The target is a urease accessory protein from Microbacteriaceae.

Target sequence: MAVRAGDPRAHVDLVVGSLAPRLVSRTSNSAHVAVSAAGMLLLGGDVVHVEVDVGPDSTLELEDVGGTVAYPATGAASRWTLDARVGSGGTLLWRALPLVVAEGARVERRTELGLDTGARAVIRETIVLGRQGESGGTLTSQVSIADADGPVLFETLEVDGSAPEPGVLGPARVLDAVVAVGFRPGAEPGAMQLDQPGAVARHLGDQTHESRLDDVWARWSTGARSLGGVVAPAPASGGSPPREVEARSIE

Starting minibinder sequence: MSKEEKLLAEATNESLLELAKELKKEYGGEPSVIKSGHIIMIQDNQFLRKYIVKDGEILDMEEL

All structures and binding effects described here are computed predictions, not measurements.

## Variant 1: Leu17 to Thr, Glu30 to Phe

Binder Leu17, in the second helix, becomes Thr, and Glu30, in a loop, becomes Phe. Neither original residue has assignable contacts, since the starting design cannot be placed reliably on the target.

Predicted affinity rises sharply, and this variant becomes the template, the design that subsequent variants are built on and compared with. Thr17 hydrogen-bonds to target Gln142, while Phe30 lies against target Leu129, Val159, Ala172 and Leu175. That nonpolar patch plausibly suits an aromatic ring better than a carboxylate, although the credit cannot be divided between the substitutions.

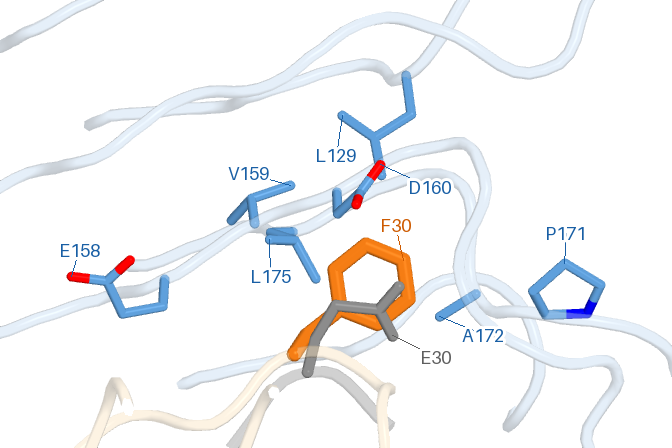
Glu30 to Phe near target Leu129, Val159, Ala172 and Leu175, with the old side chain gray, the new one orange and target residues blue. Throughout, dashed lines are the polar contacts of just the one model drawn; the description keeps to bonds found in a majority of the models.

## Variant 2: Ile34 to Leu, Ser36 to Asn

Both substitutions lie in the binder's first strand. Ile34 rests against target Glu155 and Met192; Ser36 contacts target Leu194 and hydrogen-bonds to the target backbone at Val152 and Asp195.

The result is a large predicted loss, with no reliable placement. Leu moves a branch point and Asn lengthens a small polar side chain, so either could spoil a close fit.

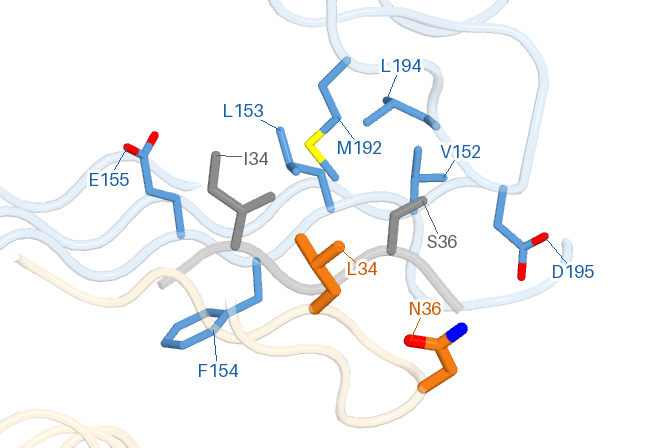
Ile34 to Leu and Ser36 to Asn, overlaid on the template's pose near target Val152, Glu155, Met192 and Asp195.

## Variant 3: Gly37 to Ile

Gly37, in a binder loop that grazes target Asp195, becomes Ile.

By the model, this variant is far less likely to bind, and its position on the target is uncertain. Glycine takes little room and allows backbone angles that a β-branched residue resists, so Ile may crowd or distort the turn.

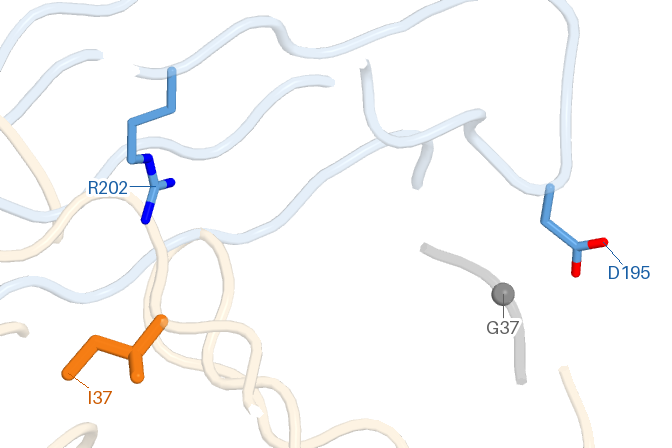
Gly37 to Ile, overlaid on the template's pose with target Asp195 and Arg202.

## Variant 4: Lys35 to Phe

Phe replaces Lys35, a first-strand residue whose backbone hydrogen-bonds to that of target Phe154.

Predicted affinity falls steeply, and no dependable complex emerges. Phe could in principle make the same backbone bond, so the contacts do not explain this loss.

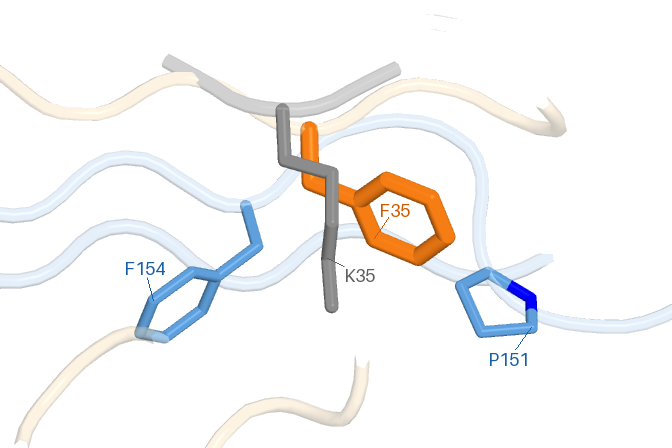
Lys35 to Phe, with target Pro151 and Phe154.

## Variant 5: Gln43 to Glu

In the binder's second strand, Gln43 hydrogen-bonds to target Arg202. Glu keeps its shape but adds a negative charge.

The modelled interaction gets much weaker, leaving no settled binding mode. A salt bridge to arginine might seem attractive, but this target surface also carries several acidic residues. Repulsion, or the cost of stripping water from a carboxylate, may outweigh any pairing.

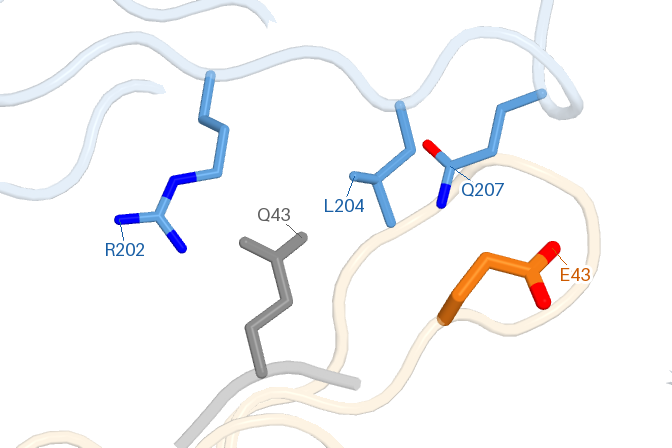
Gln43 to Glu, overlaid on the template's pose near target Arg202, Leu204 and Gln207.

## Variant 6: Lys21 to Ala, Phe30 to Ile

Both substitutions shrink binder side chains. Lys21, in the second helix, leans on target Glu158, and Phe30 covers the nonpolar patch around target Val159 and Leu175.

A large predicted loss follows, and the binder can no longer be placed with confidence. Ile may cover the patch less well than a flat ring, but losing the lysine could matter too.

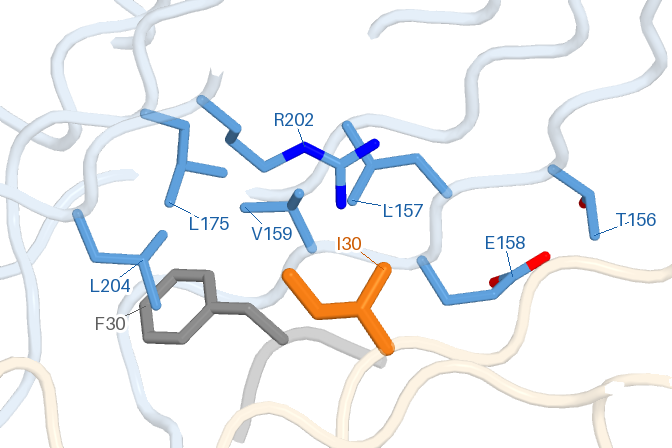
Phe30 to Ile, overlaid on the template's pose near target Val159, Leu175 and Leu204.

## Variant 7: Asp44 to Thr

Asp44, a second-strand residue in marginal contact with target Leu204, becomes Thr.

Predicted affinity rises, and Thr44 joins Thr17 and Phe30 in the template. The new side chain only brushes target Leu169, while a backbone hydrogen bond appears between binder Gly29 and target Asp160. With so little direct contact, the benefit may come from removing a negative charge near an acidic surface.

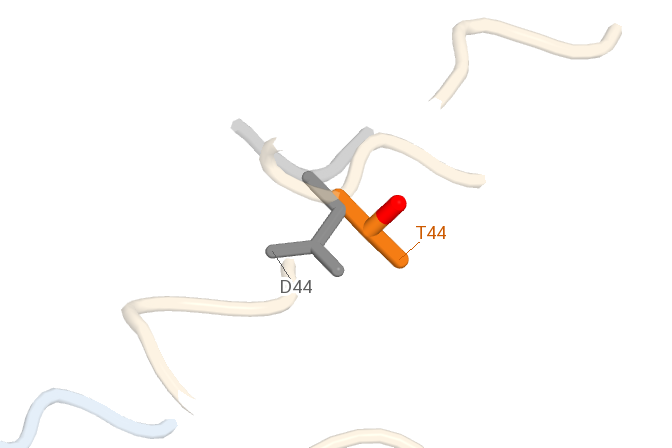
Asp44 to Thr, with no target residue close enough to be drawn.

## Variant 8: Ala20 to Leu

Ala20, in the second helix, just reaches target Thr156 and Glu158. Leu puts a larger nonpolar group there.

The modelled interaction gets weaker. Leu20 contacts target Thr156, Leu157 and Glu158, binder Lys24 gains a salt bridge to target Asp160, and binder Ser32 meets target Leu157. However, binder Lys21 and Pro31 lose their packing against target Glu158, and the Gly29 backbone bond disappears. The extra bulk seems to shift the binder into a less favorable fit.

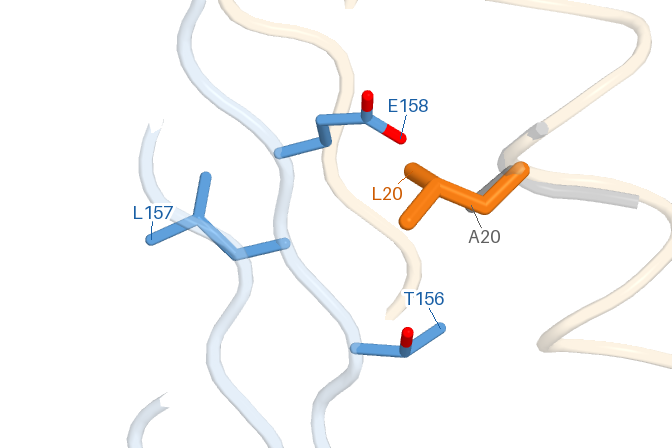
Ala20 to Leu, with target Thr156, Leu157 and Glu158.

## Variant 9: Ile34 to Gln

Binder Ile34, which sits against target Glu155 and Met192, is exchanged for polar Gln.

This is a predicted loss, although Gln34 keeps both neighbors and adds a hydrogen bond to Glu155. That bond probably fails to repay the loss of a hydrophobic, β-branched side chain well suited to a strand.

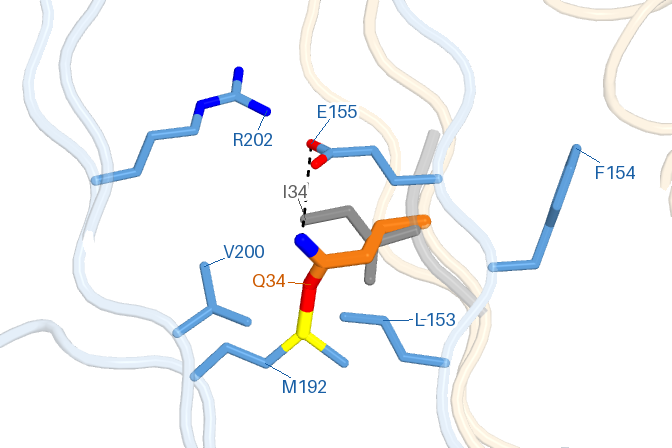
Ile34 to Gln, with target Leu153, Glu155, Met192 and Val200.

## Variant 10: Thr44 to Trp

Bulky Trp replaces binder Thr44, which has only a glancing contact with target Leu169.

Predicted affinity is essentially unchanged, so the template keeps Thr. Trp44 finds no lasting partner on the target; elsewhere, binder Leu48 meets target Met192 and the Gly29 backbone bond is lost. That such different neutral residues fare alike supports charge removal as the reason for the earlier gain, and suggests the Gly29 bond is not decisive alone.

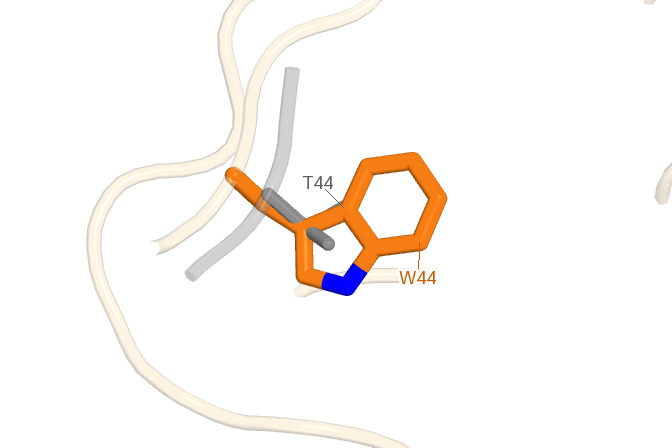
Thr44 to Trp, with no target residue near enough to appear.

## Variant 11: Phe30 to Arg

Arg replaces binder Phe30, which in the current template nestles against target Val159, Ala172, Leu175 and Leu204.

The variant is less likely to bind, by the model. Of those partners, Arg30 retains only Leu175. A flexible, charged side chain appears to cover this nonpolar surface poorly, consistent with how the designs carrying Glu30 and Phe30 compare.

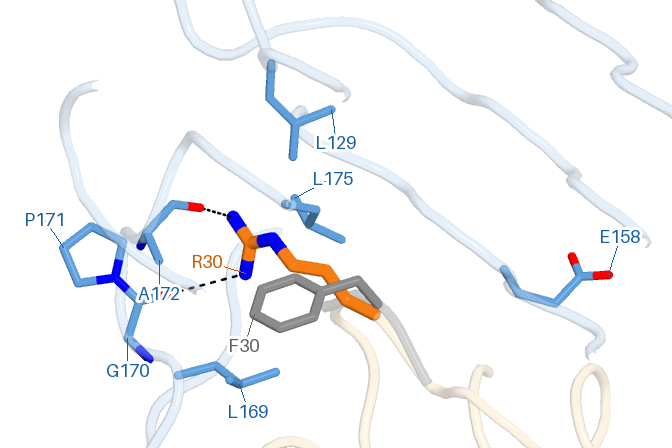
Phe30 to Arg, with target Leu129, Ala172 and Leu175.

## Variant 12: Ala20 to Lys, Met41 to Leu

Binder Ala20, lightly touching target Thr156 and Glu158, becomes Lys. Met41, on the second strand against target Met192, becomes Leu.

Predicted affinity falls. Lys20 lies along target Thr156, Leu157 and Glu158, forming a salt bridge with the last, and Leu41 still meets Met192. As with Leu20, binder Lys24 pairs with target Asp160 while the Lys21 contact and Gly29 bond vanish; binder Ile34 also leaves Met192. The repeated pattern suggests that bulk at position 20 displaces the binder, though Leu41 may contribute.

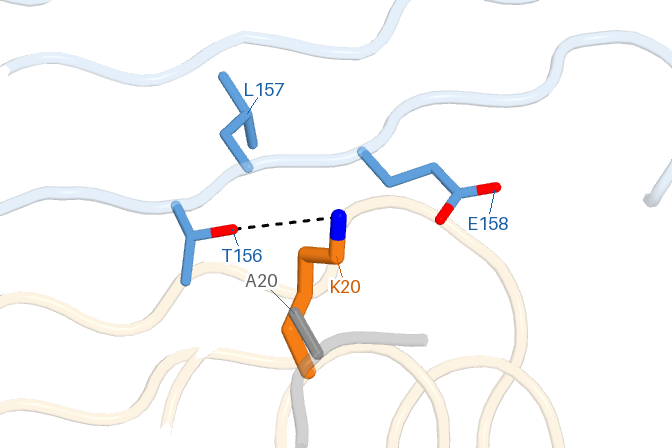
Ala20 to Lys, with target Thr156, Leu157 and Glu158.

## Variant 13: Ser36 to Trp

Trp takes the place of binder Ser36, which touches target Leu194 and bonds to the backbone of target Val152 and Asp195.

The predicted loss is large, with no trustworthy placement. An indole ring probably cannot fit where the small hydroxyl bridges two stretches of target backbone.

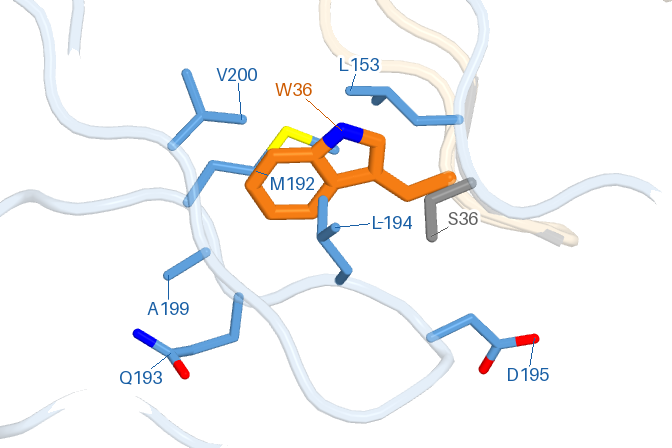
Ser36 to Trp, overlaid on the template's pose near target Leu153, Leu194 and Asp195.

## Variant 14: Ser36 to Lys

The same serine, bonded to the backbone of target Val152 and Asp195, becomes flexible, positively charged Lys.

The modelled interaction gets far weaker, and the binding mode is unresolved. The nearby aspartate offers no apparent rescue. Together with the Asn and Trp variants, this suggests that small size and hydrogen-bond geometry matter more here than opposite charge.

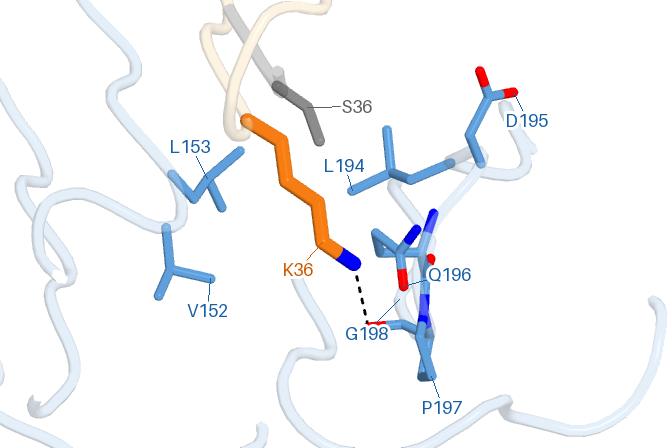
Ser36 to Lys, with target Val152, Leu194, Asp195 and Gln196.

## Variant 15: Met41 to Tyr

Binder Met41, resting against target Met192, becomes aromatic Tyr.

This brings a predicted gain, and the template takes on Tyr41. It keeps the Met192 contact, extends to target Gln193 and hydrogen-bonds to that residue's backbone, while binder Gln43 gains contact with target Leu204. Tyrosine likely suits this spot because its ring preserves nonpolar packing while its hydroxyl offers a polar anchor.

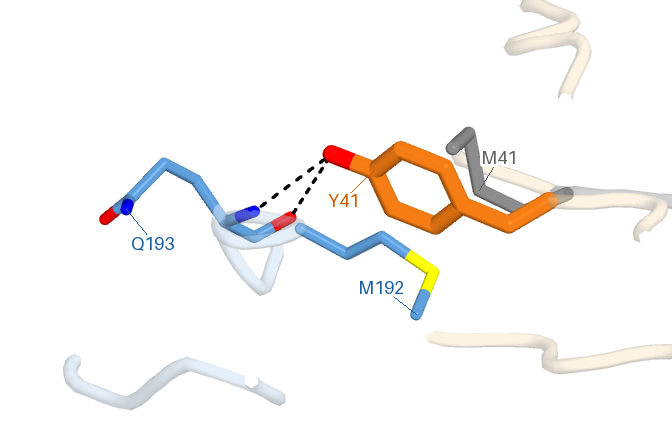
Met41 to Tyr, with target Met192 and Gln193.

## What the predictions favor

Variant 15 ranks best overall, with a large predicted gain over the start. It carries Leu17 to Thr, Glu30 to Phe, Met41 to Tyr and Asp44 to Thr.

Final sequence: MSKEEKLLAEATNESLTELAKELKKEYGGFPSVIKSGHIIYIQTNQFLRKYIVKDGEILDMEEL

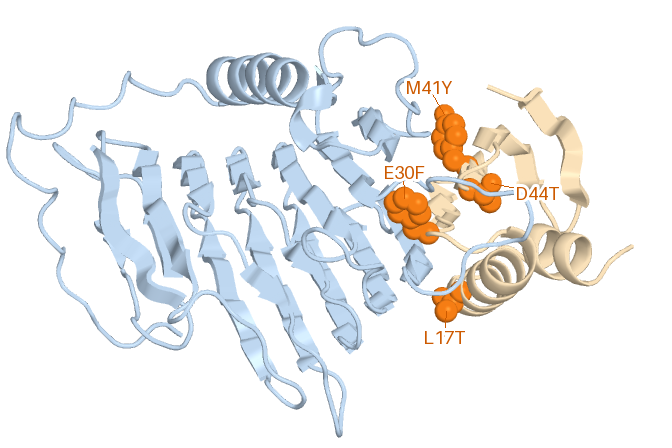
The final complex, with the target pale blue, the binder pale orange and side chains that differ from the start as orange spheres.

The confidently modelled interface is built around strand pairing: the backbones of binder Gly29, Pro31, Val33 and Lys35 bond to target Asp160, Glu158, Thr156 and Phe154, respectively. At one end, the predictions favor aromatic Phe30 on the target's nonpolar patch around Val159 and Leu175. Toward the other, they favor hydrophobic Ile34 and hydrogen-bonding Tyr41 beside target Met192, a small hydroxyl at Ser36, and Gly37 in the adjoining loop. On the binder's helix, Thr17 bonds to target Gln142 and Lys21 and Lys24 meet target Glu158, though no variant tests these individually.

The predictions argue against larger side chains at binder positions 20, 36 and 37, charge at 30, a polar residue at 34, Phe at 35, and acidic residues at 43 and 44. Position 44 accepts neutral side chains of very different sizes. Throughout, an added hydrogen bond or salt bridge seems to raise predicted affinity only when the surrounding fit is preserved.